# Nanobody substitutions against a Nocardiaceae acyl carrier protein

Target, an acyl carrier protein from Nocardiaceae: MTVSDTADRTIAHTVVECINLEVPSVPLDVDRDAELAAYGLNSMKAVEVLFGLEDAFHISIEEDELADDTFVSVQSIVDFLVKEKNVADH

Starting nanobody, numbered sequentially along the chain: QVQLVESGGGLVQPGGRLRLSCAASGFPFTKYAIQWYRQSPGTERELVAAIFIMINMIDYGDSVKGRFTISRDNAKTTVYLEMNSLKPEDTATYYCSAENRGIQYWGRGTQVTVSS

A model of the two together, with the target as the first chain:
């Protein structure tokens, strides 16, 4: 299967890149449901991932928009971005 | 300007307990990780506990896991370290820290001494 040329990147791809920058042990092809803590995501790295997401998607993330489990996996972050921040999946 | 002020240190016997406070100001409290570090003379600073307040993500150093608890009061912009079952090895200066864009800010520290 070829990668669709309707989008050069997806929300998930961008999320994984932000995470990989802070947690290099998370591979770029990580299972979207894999627990990020198992790869070494911790509180200090999660702060940097949050800032990276804000920059990449040009949004501001507030505490009342997050659940405690938002940063469990790539998929939970993607779901948050789509549903709560209205970021389109292109 | 980021300001971090620790309090609650003191002298305690082995097996005792203490509660440290870190009053924070000058930054968006909930968007940052607040950390407790400790240092004894002649050693490197050691991470004790950290909390990413926004998502309530908490990490502990291996030597304190199960004995120390980090918590917060957002209204007071204050982070706490509840220290139980204290040992002489916990004797150190305890520092509150916050990181902003690769710059780590430090409080002045509070002394904890565990001795019979």
């Amino acid at each position: 299967m070829t990668v669709s040329d309707t989008a050069d990147r997806t929300i998930a791809h961008t999320v994984v890149e932000c995470i990989n920058l802070e947690v290099p042990s998370v591979p770029l092809d990580v299972d979207r449901d894999a627990e990020l803590a198992a790869y070494g995501l911790n509180s200090m790295k999660a702060v940097e991932v949050l800032f990276g997401l804000e920059d990449a998607f040009h949004i501001s993330i507030e505490e009342d928009e997050l659940a405690d489990d938002t940063f469990v996996s790539v998929q939970s972050i993607v779901d948050f971005l789509v549903k709560e921040k209205n970021v389109a999946d292109h | 300007q980021v300001q971090l002020v620790e309090s609650g240190g003191g002298l305690v016997q082995p097996g005792g307990r203490l509660r440290l406070s870190c009053a924070a100001s000058g930054f968006p409290f909930t968007k940052y990780a607040i950390q407790w570090y400790r240092q004894s003379p002649g050693t490197e600073r050691e991470l004790v506990a950290a909390i990413f307040i926004m998502i309530n993500m908490i990490d502990y150093g291996d030597s304190v896991k199960g004995r120390f608890t980090i918590s917060r009061d957002n209204a007071k912009t204050t982070v706490y370290l509840e220290m139980n079952s204290l040992k002489p090895e916990d004797t150190a200066t305890y520092y509150c820290s916050a990181e902003n864009r690769g710059i780590q800010y430090w409080g002045r520290g509070t002394q904890v001494t565990v001795s019979s």

All structures and binding outcomes here come from computation, not measurement.

## 1. Y32L and A50L

Binder Tyr32 in CDR1 grazes target Val47, and binder Ala50 in CDR2 grazes target Ser43. What happens when both become leucine?

Prediction: The mutant scores below the parent sequence, here the starting nanobody, and has no reliable pose. Such faint contacts explain little, though either substitution could disturb the neighboring loops.

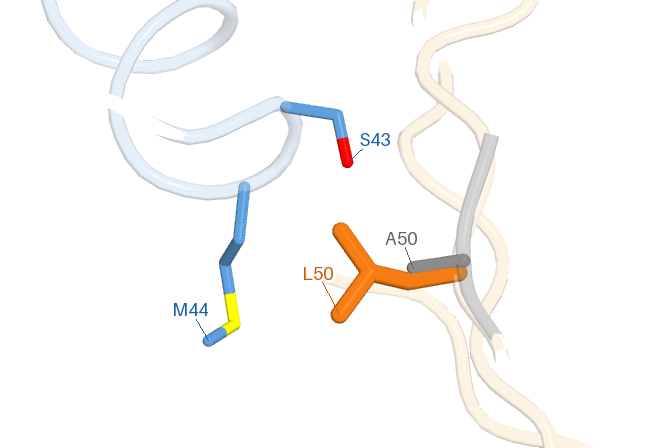
A50L near target Ser43 and Met44, with the old side chain gray, the new one orange and target residues blue. The close-ups each come from a single predicted structure, whose polar contacts are dashed; only those that persist from model to model count as bonds in the text.

## 2. K31N and A33V

In CDR1, binder Lys31 forms a salt bridge with target Glu54 and a hydrogen bond to the target's Ile61 backbone. Binder Ala33 rests on target Met44. How do asparagine and valine compare?

Prediction: Predicted affinity increases, and this mutant becomes the parent sequence. Asn31 gives up those polar bonds and lies against target Phe51, while Val33 reaches target Ser43, Met44 and Val47. Fuller coverage of this largely nonpolar helix may outweigh the lost salt bridge, though neither substitution is tested alone.

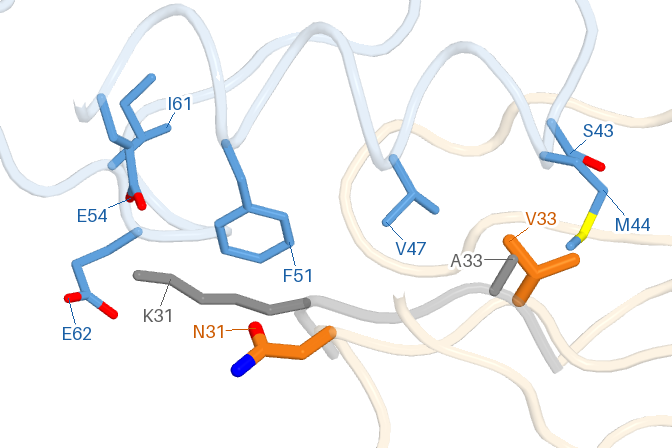
K31N and A33V with target Ser43, Met44, Val47, Phe51, Glu54 and Ile61.

## 3. I55S and D59S

In CDR2, binder Ile55 sits against target Phe71, while binder Asp59 contacts target Asn42 and hydrogen-bonds to target Ser43. Can serine do either job?

Prediction: The mutant scores far below the parent sequence, with no dependable binding geometry. Serine probably offers too little nonpolar surface at 55 and may be too short at 59.

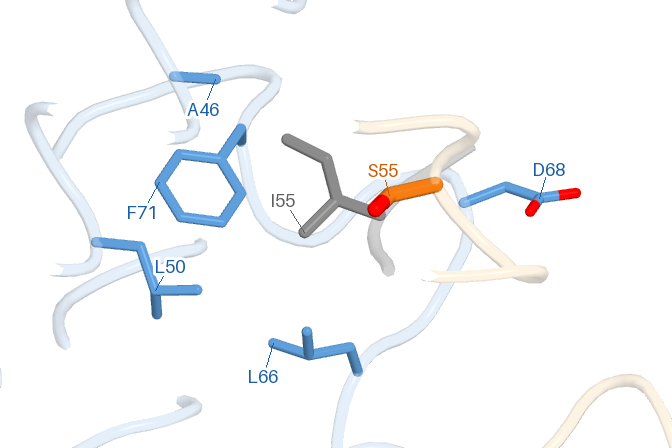
I55S beside target Leu50, Leu66 and Phe71.

## 4. I55V and N56S

Binder Ile55 touches target Phe71, and its CDR2 neighbor Asn56 touches target Asp68. What follows from shortening both?

Prediction: Predicted affinity decreases sharply. Val55 still meets target Phe71 and Ser56 gains a hydrogen bond to target Asp68, but binder Asn31 and Arg101 lose touch with target Phe51 and Glu48, respectively. The local contacts do not explain so large a drop.

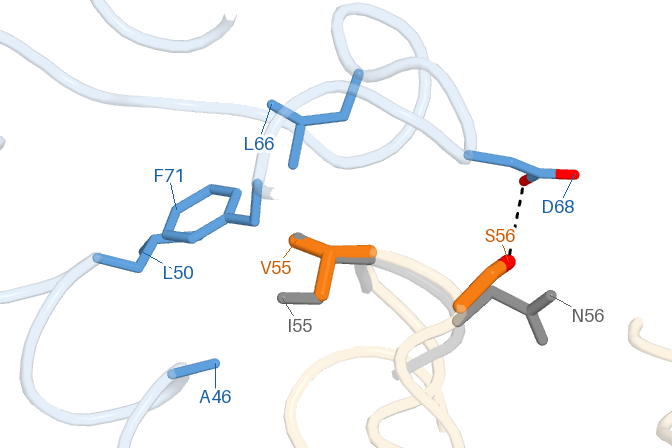
I55V and N56S near target Leu66, Asp68 and Phe71.

## 5. I53H and N56M

Binder Ile53 in CDR2 only brushes target Glu63, while binder Asn56 lies on target Asp68. How do histidine and methionine fare?

Prediction: This mutant scores far below the parent sequence and cannot be placed with confidence. Ile53 may help shape the loop, and methionine may be a poor partner for a carboxylate.

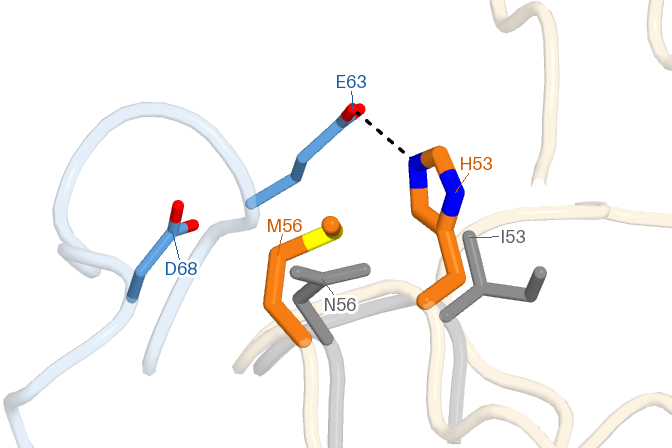
I53H and N56M with target Glu63 and Asp68.

## 6. M54A and N100Y

Binder Met54 in CDR2 spans target Leu50, Glu63 and Leu66. Binder Asn100 in CDR3 skims target Val47 and Phe51. What if the first shrinks and the second grows?

Prediction: The mutant scores about level with the parent sequence, which is kept. Ala54 retains only target Leu66, and Tyr100 settles against target Phe51. Either both substitutions matter little, or the new aromatic contact offsets the lost packing.

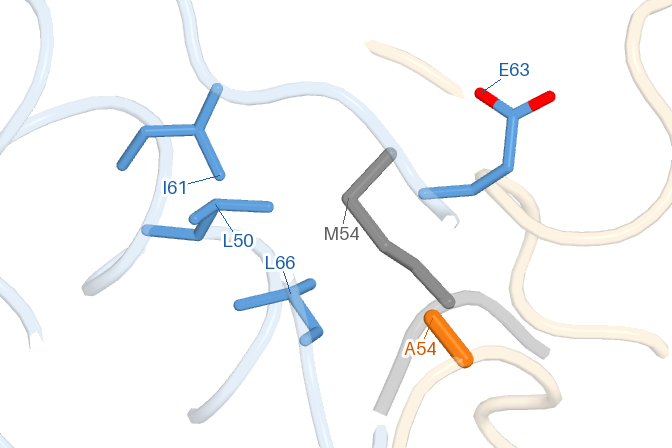
M54A among target Leu50, Ile61, Glu63 and Leu66.

## 7. F52Q and N56Y

Binder Phe52 in CDR2 covers target Ser43, Ala46, Val47 and Leu50, and binder Asn56 meets target Asp68. What do glutamine and tyrosine do here?

Prediction: Predicted affinity decreases steeply, and no convincing pose emerges. Polar glutamine is probably a poor replacement for a ring on this hydrophobic helix face, although Tyr56 may contribute.

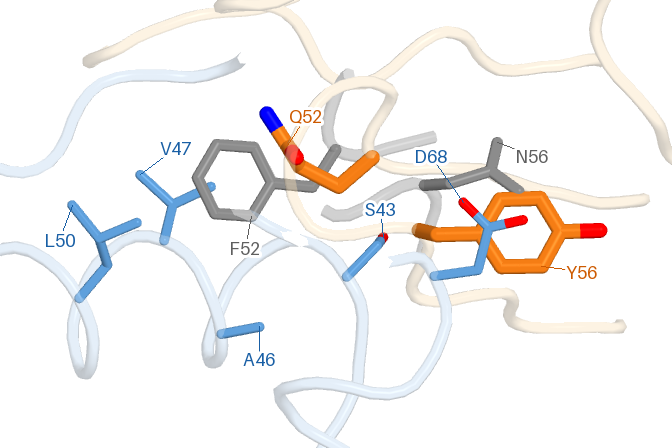
F52Q and N56Y with target Ser43, Ala46, Val47, Leu50 and Asp68.

## 8. F52K and M54G

Binder Phe52 and Met54 share target Leu50, with the ring also on target Ser43, Ala46 and Val47 and the methionine on target Glu63 and Leu66. Do lysine and glycine suit this surface?

Prediction: The mutant scores far below the parent sequence, and its placement is uncertain. Lysine would bring a charge onto a nonpolar patch, while glycine removes packing and may loosen CDR2.

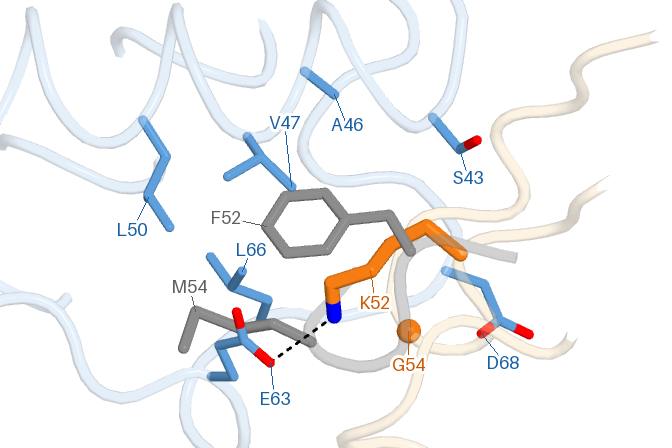
F52K and M54G near target Ala46, Val47, Leu50, Glu63 and Leu66.

## 9. V33H and E99R

Binder Val33 nestles against target Ser43, Met44 and Val47, and binder Glu99 in CDR3 also touches that methionine. How does the acidic target respond to histidine and arginine?

Prediction: There is a large decrease in predicted affinity, with no trustworthy pose. Arginine might complement nearby target Glu48, but both new residues are bulkier and could crowd the helix.

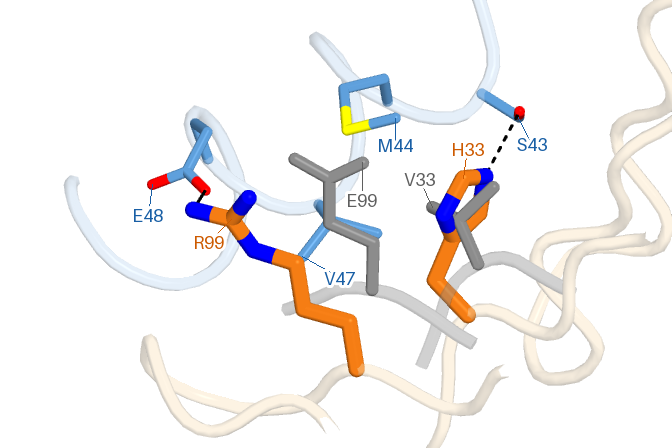
V33H and E99R beside target Ser43, Met44, Val47 and Glu48.

## 10. I55H and N100F

Binder Ile55 leans on target Phe71, while binder Asn100 just reaches target Val47 and Phe51. What happens with a ring at each position?

Prediction: The mutant scores far below the parent sequence and lacks a well-defined pose. Mutant 6 accommodates a similar ring at 100, so the polar histidine at 55 is the likelier cause.

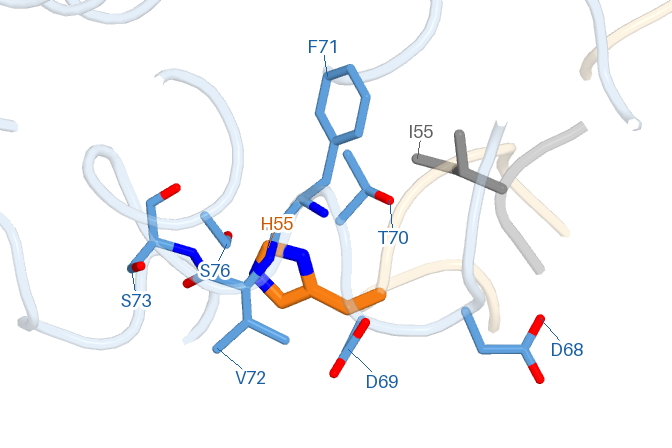
I55H laid onto the parent sequence's pose, near target Asp68, Thr70 and Phe71.

## 11. I55A and N100Y

Binder Ile55 again starts against target Phe71, and binder Asn100 at the fringe of target Val47 and Phe51. How does alanine combine with tyrosine?

Prediction: Predicted affinity decreases greatly, leaving no reliable complex. Tyr100 is also present in mutant 6, which holds level, so the loss of isoleucine's hydrophobic bulk probably accounts for the fall.

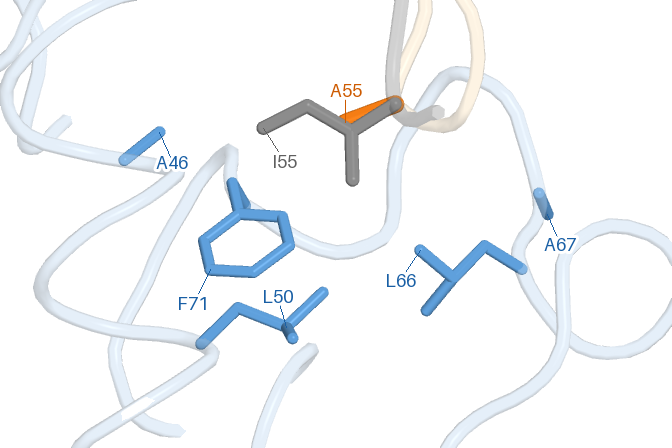
I55A with target Leu50, Leu66, Ala67 and Phe71.

## 12. M54A and I58D

Binder Met54 contacts target Leu50, Glu63 and Leu66, whereas binder Ile58, also in CDR2, has no persistent partner. What do alanine and aspartate change?

Prediction: The mutant scores above the parent sequence and replaces it. Ala54 keeps target Glu63 and Leu66, and Asp58 forms a backbone-to-backbone hydrogen bond with target Ser43. Binder Asn31 and Phe52 now reach target Glu63, and binder Ile55 adds target Ala67. Since the new bond uses no side chain, the gain may reflect CDR2 reseating. Mutant 6 suggests Ala54 may not suffice, but neither substitution is isolated.

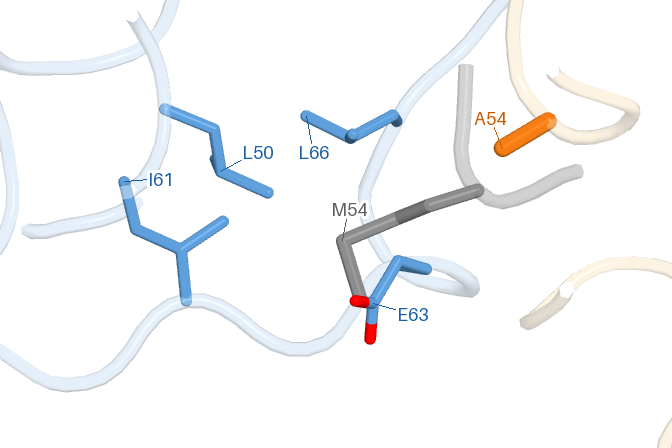
M54A alongside target Leu50, Ile61, Glu63 and Leu66.

## 13. N31Y and F52I

Binder Asn31 now touches target Glu63, as does binder Phe52, which also covers target Ser43, Ala46 and Val47. Can tyrosine and isoleucine take their places?

Prediction: This mutant scores far below the parent sequence, without a credible pose. Isoleucine is hydrophobic but lacks the ring's flat reach, and Tyr31 could add crowding.

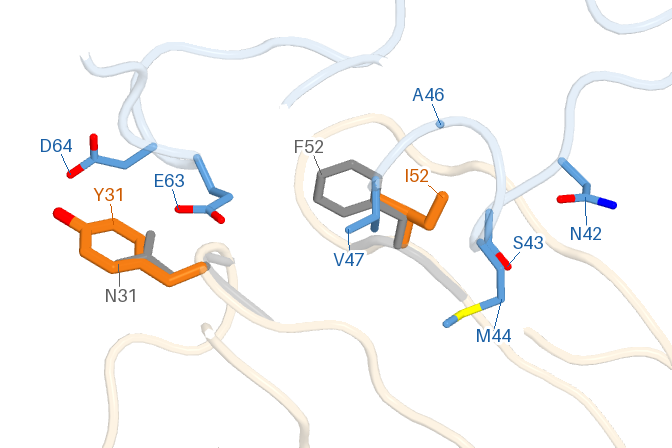
F52I and N31Y laid onto the parent sequence's pose, near target Ser43, Ala46, Val47 and Glu63.

## 14. N31K and N100R

Binder Asn31 rests on target Glu63, and binder Asn100 now hydrogen-bonds to the same glutamate. What comes of making both basic?

Prediction: Predicted affinity increases, making this the new parent sequence. Lys31 forms a salt bridge with target Glu62 and contacts target Glu63 and Asp64, while Arg100 pairs with both glutamates. Long, positive side chains plausibly complement this acidic loop, though their separate contributions are unknown. The restored lysine has a different partner from the starting design's target Glu54.

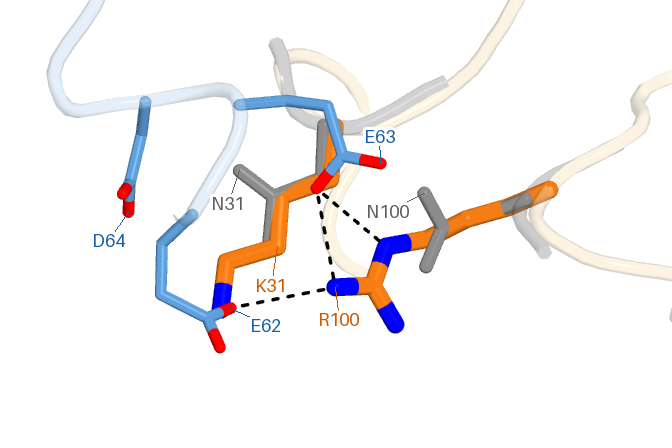
N31K and N100R facing target Glu62, Glu63 and Asp64.

## 15. T30N and I34L

In CDR1, binder Thr30 lightly touches target Glu63 and Asp64, and binder Ile34 makes no lasting target contact. Do asparagine and leucine alter the picture?

Prediction: Predicted affinity is essentially unchanged, and the parent sequence stays. Asn30 keeps the same faint contacts and Leu34 gains none, consistent with mild substitutions outside the core of the interface.

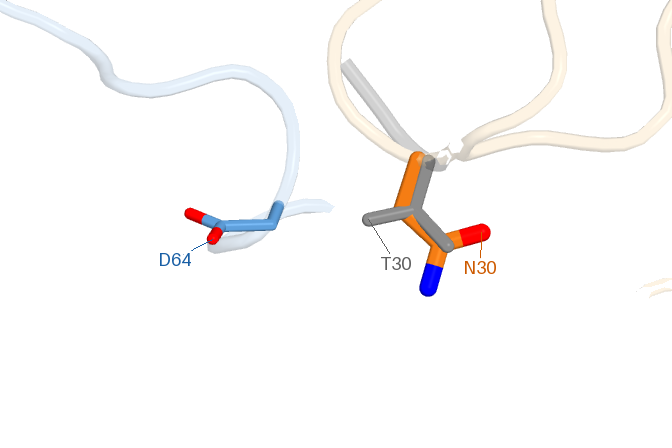
T30N near target Asp64.

## 16. F52W and D58K

Binder Phe52 lies across target Ser43, Ala46, Val47, Glu63 and Leu66. Binder Asp58 now only grazes target Asn42 and Ser43. What results from a larger ring and a reversed charge?

Prediction: The mutant scores below the parent sequence. Trp52 gains target Leu50 and Phe71 but leaves target Ser43, and Lys58 finds no stable partner. Binder Asp59 trades its hydrogen bond to target Asn42 for one to the target's Ser43 backbone. The larger ring may shift the loop, or the charge reversal may be responsible.

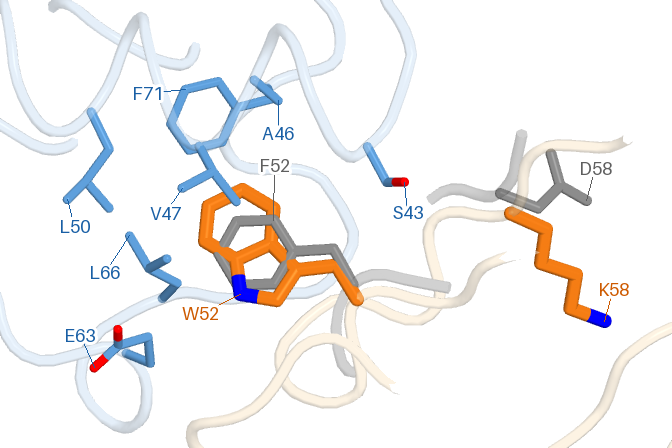
F52W and D58K with target Ser43, Val47, Leu50, Leu66 and Phe71.

## 17. F52K and I55V

Binder Phe52 links the target's Ser43–Val47 stretch to its Glu63 and Leu66, while binder Ile55 contacts target Leu66, Ala67 and Phe71. How do lysine and valine fare in this setting?

Prediction: A large decrease in predicted affinity follows, and the pose is unresolved. Even with target Glu63 nearby, lysine probably cannot replace the ring's packing, and valine trims the adjoining hydrophobic contact.

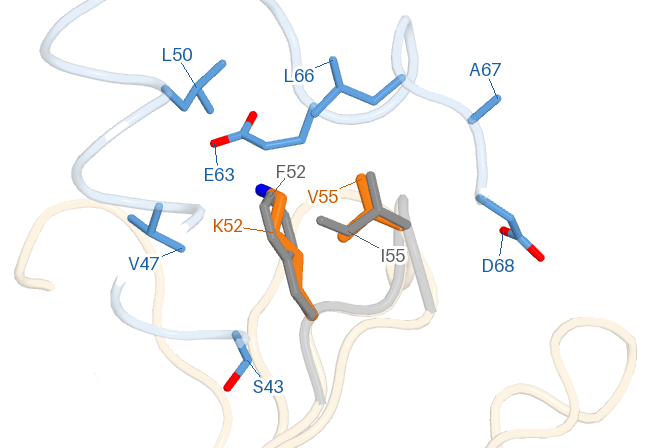
F52K and I55V laid onto the parent sequence's pose, near target Val47, Glu63, Leu66 and Ala67.

## 18. I51L and F52L

Binder Ile51 in CDR2 brushes target Ser43, next to binder Phe52 on target Ser43, Ala46, Val47, Glu63 and Leu66. Will a pair of leucines serve?

Prediction: The mutant scores far below the parent sequence. Leu51 keeps its faint contact, but Leu52 holds only target Ser43 and Val47. Hydrophobicity alone seems insufficient at 52 without the reach to join the target's helix and loop.

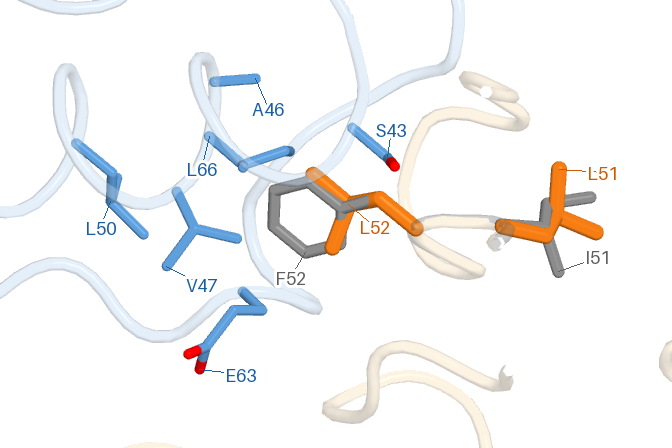
F52L and I51L with target Ser43, Ala46, Val47, Glu63 and Leu66.

## The final design and the target's preferences

Mutant 14 is the best overall, scoring far above the start with a confidently modelled interface. It carries A33V, M54A, I58D and N100R, with position 31 back to lysine.

Final sequence: QVQLVESGGGLVQPGGRLRLSCAASGFPFTKYVIQWYRQSPGTERELVAAIFIAINMDDYGDSVKGRFTISRDNAKTTVYLEMNSLKPEDTATYYCSAERRGIQYWGRGTQVTVSS

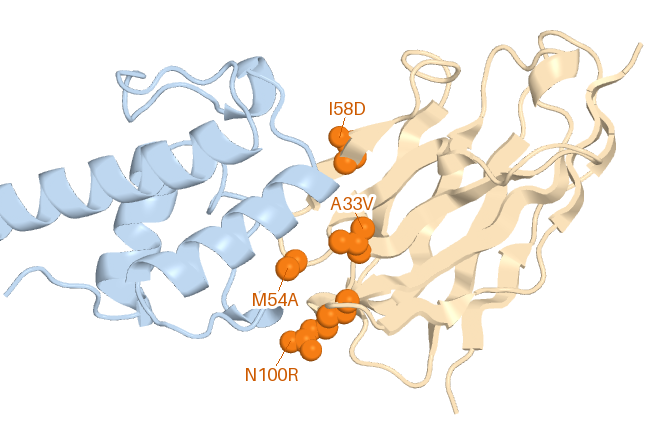
The whole final complex, with the target pale blue, the binder pale orange and side chains that differ from the start as orange spheres.

The predictions favor a hydrophobic CDR2 core. Binder Phe52 covers target Ala46, Val47 and Leu66, and binder Ile55 meets target Leu66, Ala67 and Phe71. Alanine suffices at binder position 54, and valine is accommodated at 33. At one edge, binder Met57 lies along target Leu41 to Ser43, and binder Asp59 hydrogen-bonds to target Asn42.

Around that core, they favor long, basic side chains facing the target's acidic residues. Binder Lys31 pairs with target Glu62, binder Arg100 with target Glu62 and Glu63, binder Arg101 with target Glu54 and Glu63, and the binder's framework Arg72 with target Asp68.

They disfavor polar, charged or aliphatic replacements for binder Phe52, smaller or polar replacements for binder Ile55, and added bulk at binder positions 33 and 99 together. Positive charge appears useful where it reaches a carboxylate without displacing hydrophobic packing. Because every mutant carries paired substitutions, these preferences for individual positions remain inferences.